Interviewer: Which surface does the binder cover?

Designer: A largely helical face and a neighboring strand of a STAS/SEC14 domain-containing protein from Bacteroidota. None of these binders has been made or tested, so structures and outcomes alike are predictions.

Interviewer: The target is: MVKAFYKDEYATIELDESIPCIKLTLNGVPRYSEHYNFVQMKRLELMRQEIRNYPKLHMLTDSRTAGPVLDEDVAYFRGHVMPEMEKAGVRYLAIVMPSSKFTQLTIREMIDEATIMKVQFFDSIRDARHWLRKMTLL

The starting antibody Fv is: VH: EVQLVQSGAEVKKPGASVKVSCKASGYTFTDYGMHWVRQAPGQGLEWIGGIFIEFDFAFYRRKFQGRVTMTADTSTSTVYMELSSLRSEDTAVYYCARSESLSDYFDYWGQGTLVTVSS VL: DVQVTQSPSSLSASVGDRVTITCRSSESVTQYYGKDQVSWYLHKPGKAPQLLIYEASTRASGVPDRFSGSGSGTDFTLTISSLQPEDFATYYCQQLNYPRYTFGQGTKVEIK

Folding the sequences together gives this model.
């Protein structure tokens, strides 16, 4: 029920068919300039292709082992990536938060509340997955 | 019938800029990425950078960061690469190449554009 | 940046010979859809490069069976089982370590 589409030392992108959602897992910090948003572009490509196969397809970001997001990446994500997610058909985004309060702040700053997407933050992957399954059943 | 047609040869002085175009046809322009690769005389292929056209997101090899800009015009199905602060070492044939979105290989290439930088 | 090295840099061969070219990276290659993102290209002077192999071992459409690719991790190989006159060219591997799309330095295959 889980199908891996992308993997490098920083990021993994998987399709979890049981929810369904496109799950991004982040570990540490990006290795290169633009690496963070490059990974987001890959997730958007996957969303564009897989939405045809699933009437409701969500996104989950597992940031439990992620480092902080740079200011320029925050601004780009909020101003460009979030609108593209909405355009691709994302309505629900679950974010599993790291323990670092500083990293949590950078993640919260990425959220563009002008979109119609509902974004919710969680302390555990289990609660995030449960919430997304409820959104599928609506 | 995928075609990538590049602009013609350019001769530039050191310190100038060059902008090379790559016009795509025969496919849905925004469904694929575009990359730029060069070959200097006597040298191998060198990847410069790429662009996710649908998302207007460009990314570059570190040594070109700050000197190169890649853009796309979806109304004309054309990608541009601009390289500034030219040096003699930038003399090369510049290729555009289309990338498959889910397996990043370069399946179609432009004919190449010779850029000569001489004093 | 990632360093990708081909071996040999050049070789001389006759029609009918078996040719093997290796490609090594300083870092493990990116996997995408469970496939190693390694490609091989053929390049002749005055022409654009031509894709031969992608995903380490998949032949591109129209590429003859004499071309094959193999390998894993950081080490990959292109084999030409029986060299033909049209195969005298420079061969490049490309290994991906996102967001880098790095080419090897090339291997020139010349007529003996």
């Amino acid at each position: 029920m889980v199908k891996a589409f992308y993997k490098d030392e920083y990021a993994t992108i998987e399709l979890d068919e049981s929810i369904p959602c496109i799950k991004l897992t982040l570990n540490g910090v990006p290795r290169y300039s633009e690496h963070y948003n490059f990974v987001q572009m890959k997730r958007l490509e996957l969303m564009r292709q897989e939405i045809r196969n699933y009437p409701k397809l969500h996104m989950l970001t597992d940031s439990r082992t992620a480092g902080p997001v740079l200011d320029e990446d925050v601004a780009y994500f909020r101003g460009h990536v979030m609108p593209e997610m909405e355009k691709a058909g994302v309505r629900y985004l679950a974010i599993v938060m790291p323990s670092s309060k500083f990293t949590q702040l950078t993640i919260r700053e990425m959220i563009d509340e002008a979109t119609i997407m509902k974004v919710q933050f969680f302390d555990s992957i289990r609660d995030a997955r449960h919430w997304l399954r409820k959104m599928t059943l609506l | 019938e995928v075609q990538l047609v590049q602009s013609g040869a350019e001769v530039k002085k050191p310190g100038a800029s060059v902008k090379v175009s790559c016009k795509a046809s025969g496919y849905t322009f925004t469904d694929y990425g575009m990359h730029w690769v060069r070959q200097a005389p006597g040298q191998g292929l060198e990847w410069i950078g790429g662009i996710f056209i649908e998302f207007d997101f460009a990314f570059y090899r570190r040594k070109f960061q700050g000197r190169v800009t890649m853009t796309a015009d979806t109304s004309t199905s054309t990608v541009y690469m601009e390289l500034s602060s030219l040096r003699s070492e930038d003399t090369a044939v510049y290729y555009c190449a289309r990338s498959e979105s889910l397996s990043d290989y370069f399946d179609y290439w432009g004919q190449g554009t010779l850029v000569t930088v001489s004093s | 940046d990632v360093q990708v090295t081909q071996s040999p840099s050049s070789l001389s061969a006759s029609v009918g010979d078996r040719v093997t070219i290796t490609c090594r990276s300083s870092e493990s290659v990116t996997q995408y859809y469970g496939k190693d993102q390694v490609s091989w290209y053929l390049h002749k002077p005055g022409k654009a490069p031509q894709l031969l192999i992608y995903e380490a071992s998949t032949r591109a459409s129209g590429v003859p069976d004499r071309f094959s690719g193999s390998g894993s991790g950081t080490d990959f190989t292109l084999t030409i089982s029986s060299l033909q006159p049209e195969d005298f060219a420079t061969y490049y591997c490309q290994q991906l370590n996102y967001p880098r799309y790095t080419f090897g330095q090339g291997t020139k295959v010349e007529i003996k």

How are residues identified?

Designer: Numbering runs sequentially along each chain. Binder residues are marked heavy-chain or light-chain, and the rest are the target's. Each step mutates the best design so far, the parent.

Interviewer: What about light-chain glutamine 31 to serine and light-chain tyrosine 32 to tryptophan?

Designer: The glutamine makes a backbone hydrogen bond with Lys7, and the tyrosine rests against Phe5 and Lys42. The variant scores far below the parent. No reliable pose emerges, leaving the cause unclear.

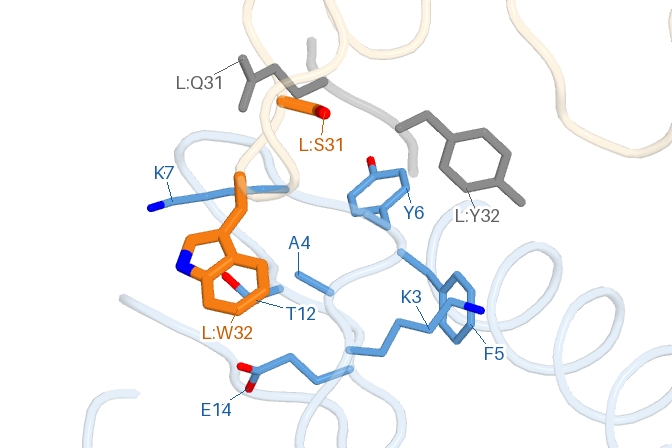
Light-chain glutamine 31 to serine and tyrosine 32 to tryptophan, overlaid on the parent's pose near Phe5 and Lys7, with old side chains gray, new ones orange and target residues blue. These views use one predicted model apiece and draw its polar contacts as dashes; the discussion ignores those that don't recur across predictions.

Interviewer: And light-chain tyrosine 33 to phenylalanine with light-chain tyrosine 98 to leucine?

Designer: The first touches Leu46 and Phe5, pairing with the latter's backbone; the second touches Tyr6, Phe38 and Lys42. This is a better predicted binder and becomes the parent. Phenylalanine keeps its predecessor's contacts and adds Ala4, while leucine gives up Lys42. Shedding hydroxyls may suit these nonpolar patches, though neither mutation is isolated.

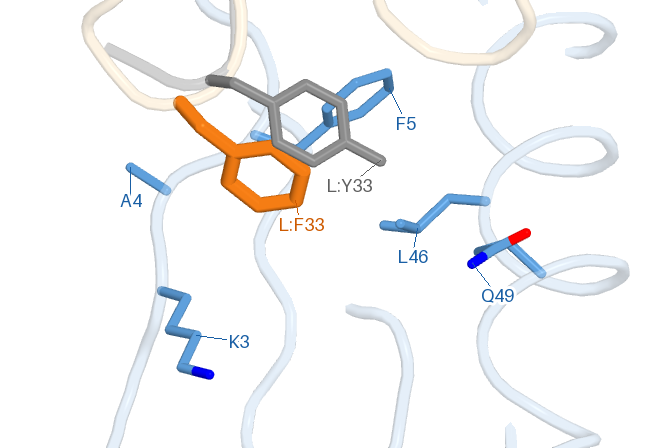
Light-chain tyrosine 33 to phenylalanine, near Ala4, Phe5 and Leu46.

Interviewer: Heavy-chain leucine 102 to aspartate and heavy-chain aspartate 104 to phenylalanine?

Designer: The leucine contacts Phe5, Glu45, Leu46 and Gln49; the aspartate forms a salt bridge with Lys42. The predicted loss is large. The binder adopts another pose, with both new residues at Lys101. Exchanging charged and nonpolar character probably spoils the original fit.

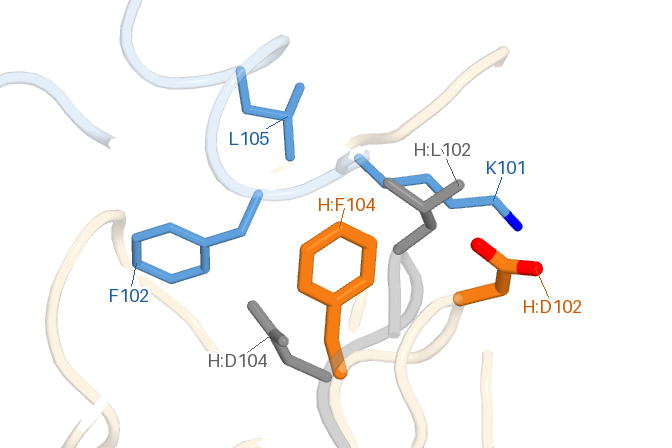
Heavy-chain leucine 102 to aspartate and aspartate 104 to phenylalanine, with the parent overlaid on the new pose near Lys101, Phe102 and Leu105.

Interviewer: How about heavy-chain phenylalanine 59 to tyrosine with light-chain phenylalanine 33 to methionine?

Designer: The first ring meets Phe38, the second Ala4, Phe5 and Leu46. The pair is expected to hurt badly. Tyrosine retains Phe38, but methionine lies only against Phe5, and its backbone bond shifts to Ala4. A disturbed strand pairing may contribute.

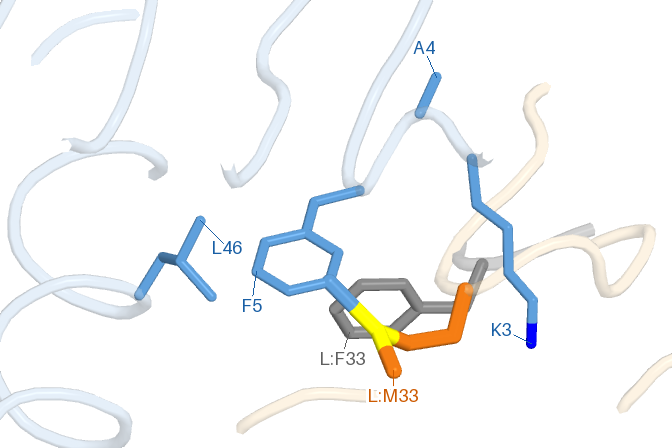
Light-chain phenylalanine 33 to methionine, near Ala4, Phe5 and Leu46.

Interviewer: Heavy-chain phenylalanine 59 to isoleucine, plus light-chain glutamate 27 to glycine?

Designer: The ring sits against Phe38, while the glutamate has no lasting contact. This step scores far below the parent. Isoleucine touches Glu34 instead, and glycine finds no partner. Lost aromatic contact or a looser light-chain loop could be responsible.

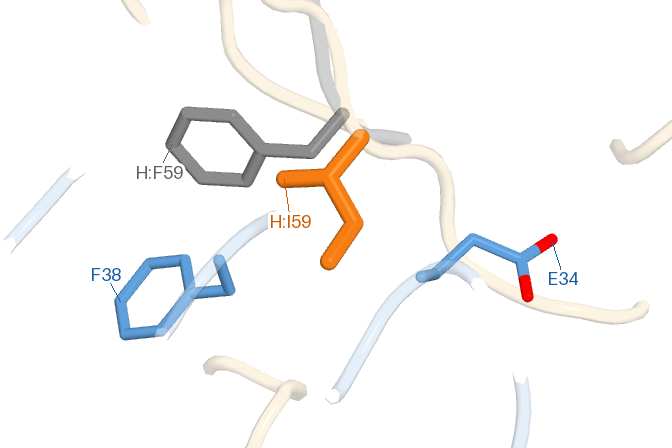
Heavy-chain phenylalanine 59 to isoleucine, near Glu34 and Phe38.

Interviewer: What of heavy-chain phenylalanine 52 to tryptophan and light-chain arginine 100 to threonine?

Designer: The phenylalanine nestles against Phe38, Met41 and Lys42; the arginine lacks a consistent partner. The result is a much poorer predicted binder. It has no dependable pose, so crowding by tryptophan is only a guess.

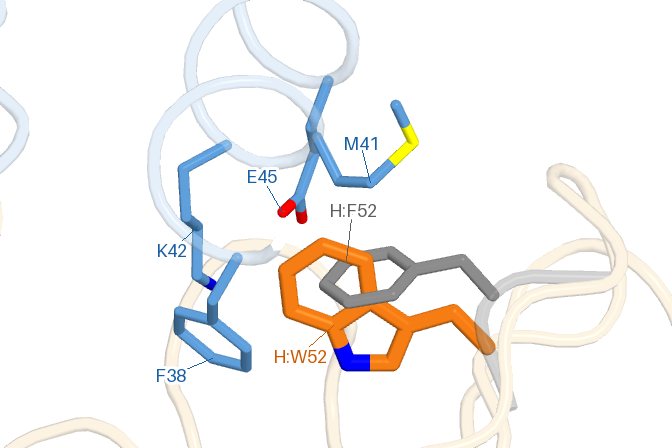
Heavy-chain phenylalanine 52 to tryptophan, near Phe38, Met41 and Lys42.

Interviewer: Heavy-chain glutamate 54 to aspartate with heavy-chain serine 101 to proline?

Designer: The glutamate forms a salt bridge with Arg48, and the serine hydrogen-bonds to Glu45. They bring a predicted gain, and both mutations carry forward. Aspartate bridges to Arg48 and Lys87, proline rests on Glu45, and heavy-chain Leu102 gains a backbone hydrogen bond to Glu45. The extra charge pairing, a stiffer loop, or both may help.

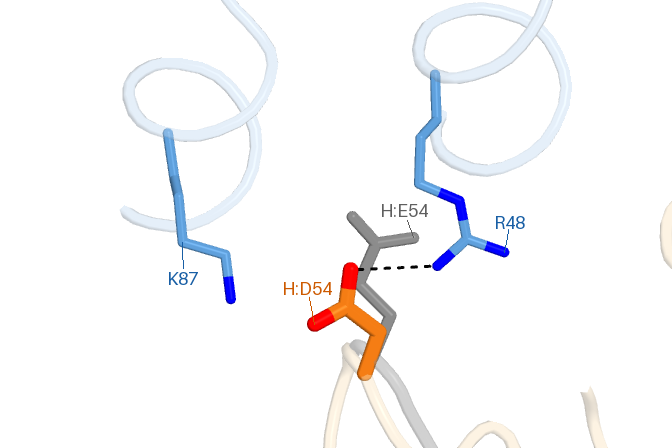
Heavy-chain glutamate 54 to aspartate, near Arg48 and Lys87.

Interviewer: And light-chain proline 99 to serine with light-chain arginine 100 to histidine?

Designer: The proline touches the target's Tyr32; the arginine remains unengaged. The variant scores about level, so the parent stays. Serine meets Phe38 and histidine hydrogen-bonds to that tyrosine, perhaps offsetting packing lost elsewhere.

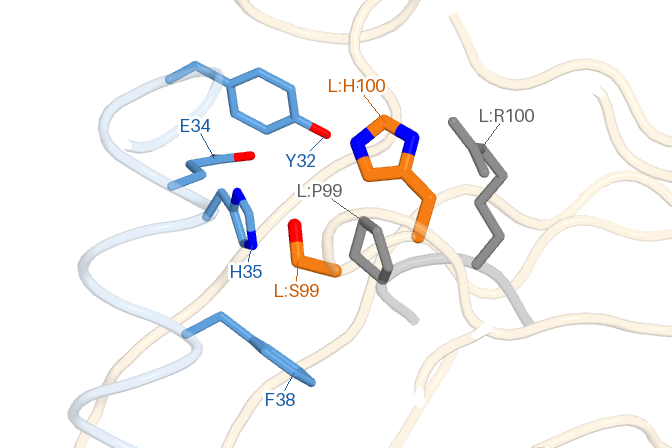
Light-chain proline 99 to serine and arginine 100 to histidine, near the target's Tyr32 and Phe38.

Interviewer: Heavy-chain leucine 102 to valine and light-chain phenylalanine 33 to isoleucine?

Designer: Both originals touch Phe5 and Leu46; the leucine also reaches Glu45 and Gln49, the ring Lys3 and Ala4. The mutations are expected to hurt. Valine keeps the leucine's contacts, but isoleucine only grazes Ala4 and Phe5 and loses the backbone bond, making it the likelier cause.

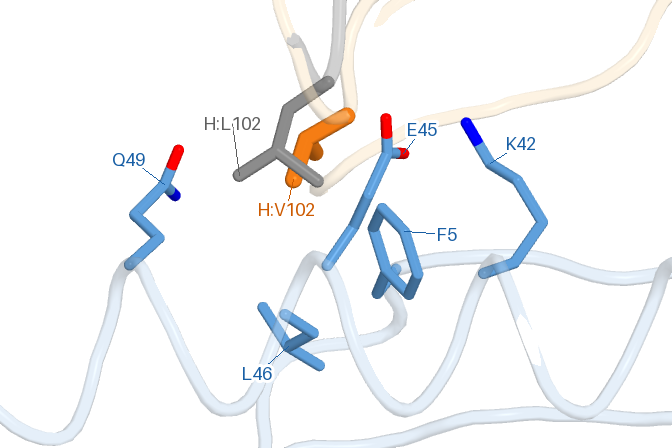
Heavy-chain leucine 102 to valine, near Phe5, Glu45, Leu46 and Gln49.

Interviewer: What about heavy-chain aspartate 56 to asparagine with light-chain leucine 98 to phenylalanine?

Designer: The aspartate brushes Tyr76 and His80; the leucine contacts Tyr6 and Phe38. The prediction is essentially unchanged, and the parent stands. Asparagine stays peripheral, while phenylalanine adds Lys42. Heavy-chain Phe52 loses Phe38, possibly canceling any benefit.

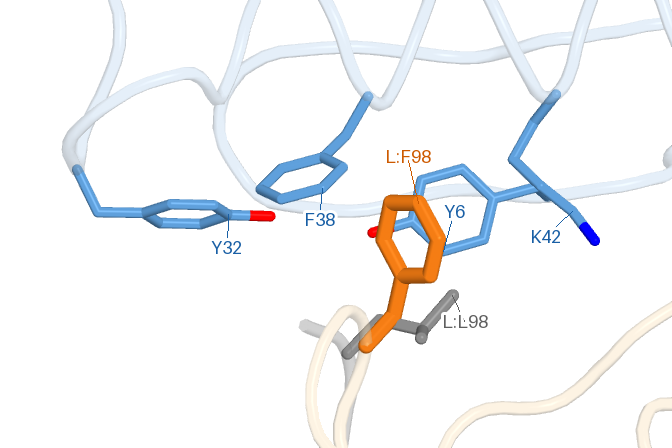
Light-chain leucine 98 to phenylalanine, near Tyr6, Phe38 and Lys42.

Interviewer: Heavy-chain phenylalanine 55 to arginine and heavy-chain phenylalanine 57 to threonine?

Designer: The first covers Met41, Leu44 and Glu45; the second Asn37, Phe38, Met41 and Tyr76. This is a poorer predicted binder. Arginine preserves the packing and pairs with Glu45, but approaches the positive Arg48. Threonine hydrogen-bonds to Tyr76 and His80, yet lies only against Met41. Repulsion and reduced coverage may outweigh the new bonds.

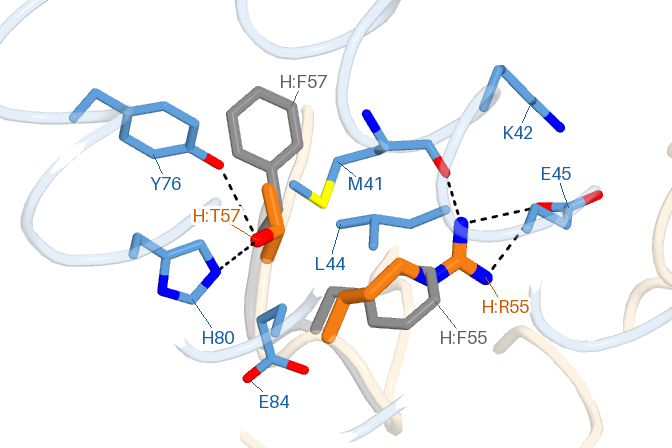
Heavy-chain phenylalanine 55 to arginine and phenylalanine 57 to threonine, near Met41, Glu45, Tyr76 and His80.

Interviewer: How about heavy-chain phenylalanine 52 to isoleucine with heavy-chain proline 101 to tyrosine?

Designer: The ring spans Phe38, Met41, Lys42 and Glu45, which the proline also touches. A large predicted loss follows. Tyrosine retains Glu45, but isoleucine reaches only Met41, suggesting an underfilled site.

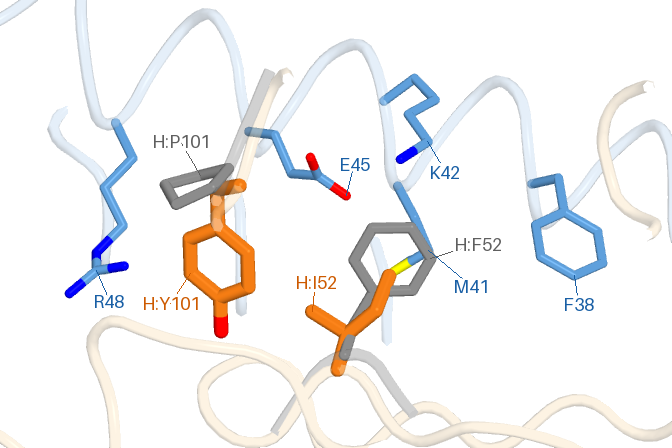
Heavy-chain phenylalanine 52 to isoleucine and proline 101 to tyrosine, near Phe38, Met41 and Glu45.

Interviewer: Heavy-chain aspartate 54 to glutamate, plus heavy-chain phenylalanine 55 to isoleucine?

Designer: The aspartate pairs with Arg48 and Lys87; the ring covers Met41, Leu44 and Glu45. This scores far below the parent. Glutamate loses Lys87, isoleucine trades Glu45 for Glu84, and two neighboring heavy-chain rings leave Phe38. Both charge placement and shape probably matter.

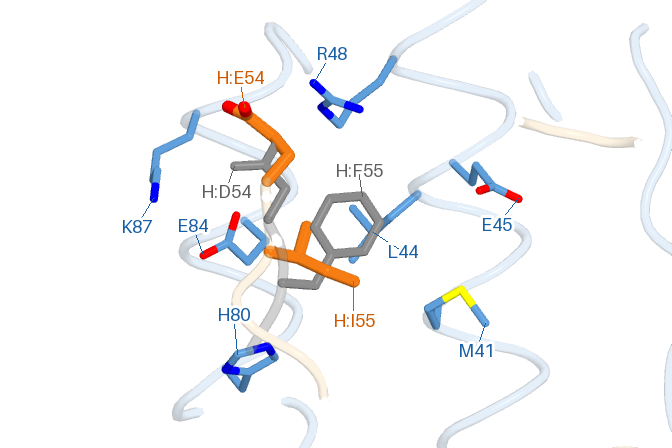
Heavy-chain aspartate 54 to glutamate and phenylalanine 55 to isoleucine, near Met41, Arg48 and Lys87.

Interviewer: And heavy-chain phenylalanine 55 to alanine with light-chain threonine 30 to serine?

Designer: The ring occupies that same Met41 patch, and the threonine touches Tyr6. The step is expected to hurt greatly. Alanine keeps only the backbone bond to His80, and serine scarcely reaches Tyr6. Both seem too small to maintain the packing.

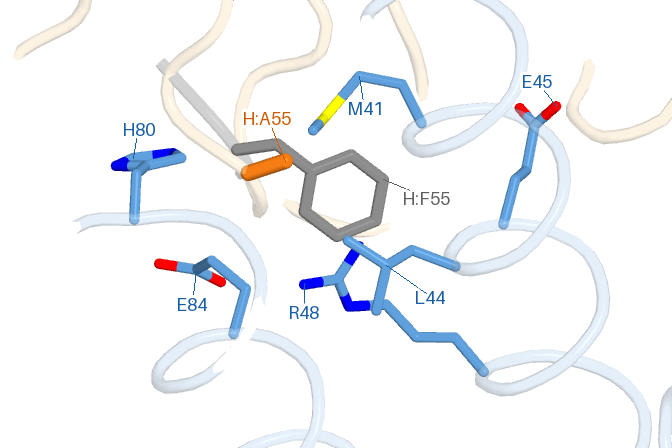
Heavy-chain phenylalanine 55 to alanine, near Met41, Leu44 and His80.

Interviewer: Heavy-chain threonine 30 to tryptophan and heavy-chain phenylalanine 55 to lysine?

Designer: The threonine has a backbone hydrogen bond to Arg48; the ring lies on Met41, Leu44 and Glu45. The variant is a far poorer predicted binder. Tryptophan leans on Arg48. Lysine keeps Met41 and Leu44 but brings positive charge near Arg48, a plausible penalty.

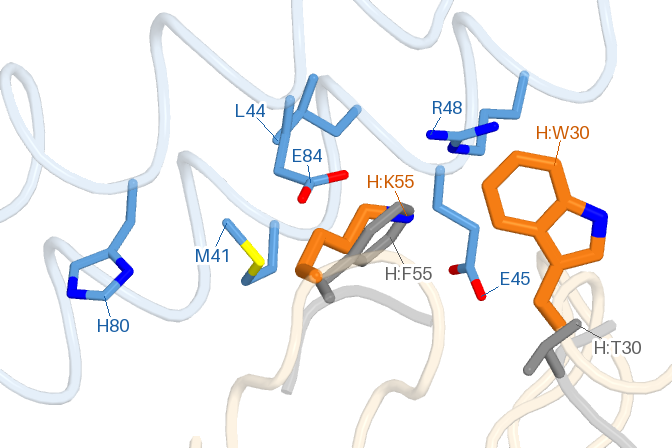
Heavy-chain threonine 30 to tryptophan and phenylalanine 55 to lysine, near Met41, Leu44 and Arg48.

Interviewer: Which design comes out best?

Designer: The one combining light-chain Phe33 and Leu98 with heavy-chain Asp54 and Pro101. It scores far above the start, with a confidently modeled interface.

Its sequence is: VH: EVQLVQSGAEVKKPGASVKVSCKASGYTFTDYGMHWVRQAPGQGLEWIGGIFIDFDFAFYRRKFQGRVTMTADTSTSTVYMELSSLRSEDTAVYYCARSEPLSDYFDYWGQGTLVTVSS VL: DVQVTQSPSSLSASVGDRVTITCRSSESVTQYFGKDQVSWYLHKPGKAPQLLIYEASTRASGVPDRFSGSGSGTDFTLTISSLQPEDFATYYCQQLNLPRYTFGQGTKVEIK

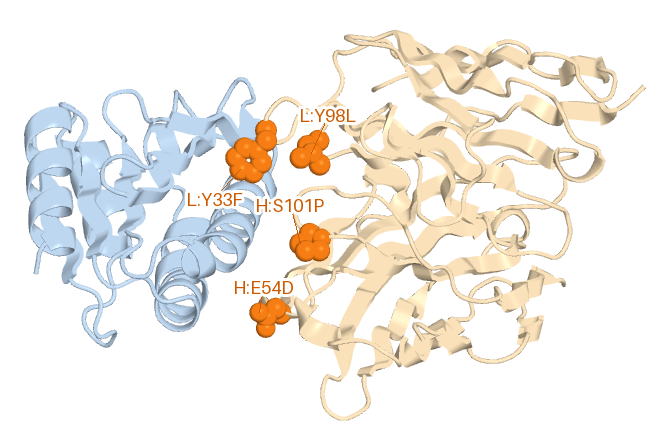
The final complex, with the target pale blue, the binder pale orange and mutated side chains as orange spheres.

Interviewer: What does this target want from a binder?

Designer: The mutations come in pairs, so individual preferences are inferred. The predictions favor phenylalanines at heavy-chain 52, 55, 57 and 59, covering the helix around Phe38 and Met41. They favor heavy-chain aspartates at 54, facing Arg48 and Lys87, and at 104, facing Lys42, with proline at 101 and a nonpolar residue at 102.

At the strand, they favor light-chain Tyr32 and Phe33, with the backbone bond to Phe5 intact. Light-chain 98 appears to accept leucine or phenylalanine, and light-chain 99 and 100 and heavy-chain 56 tolerate some change. The predictions argue against resizing the central rings, putting charge on nonpolar patches, or placing a positive side chain beside Arg48.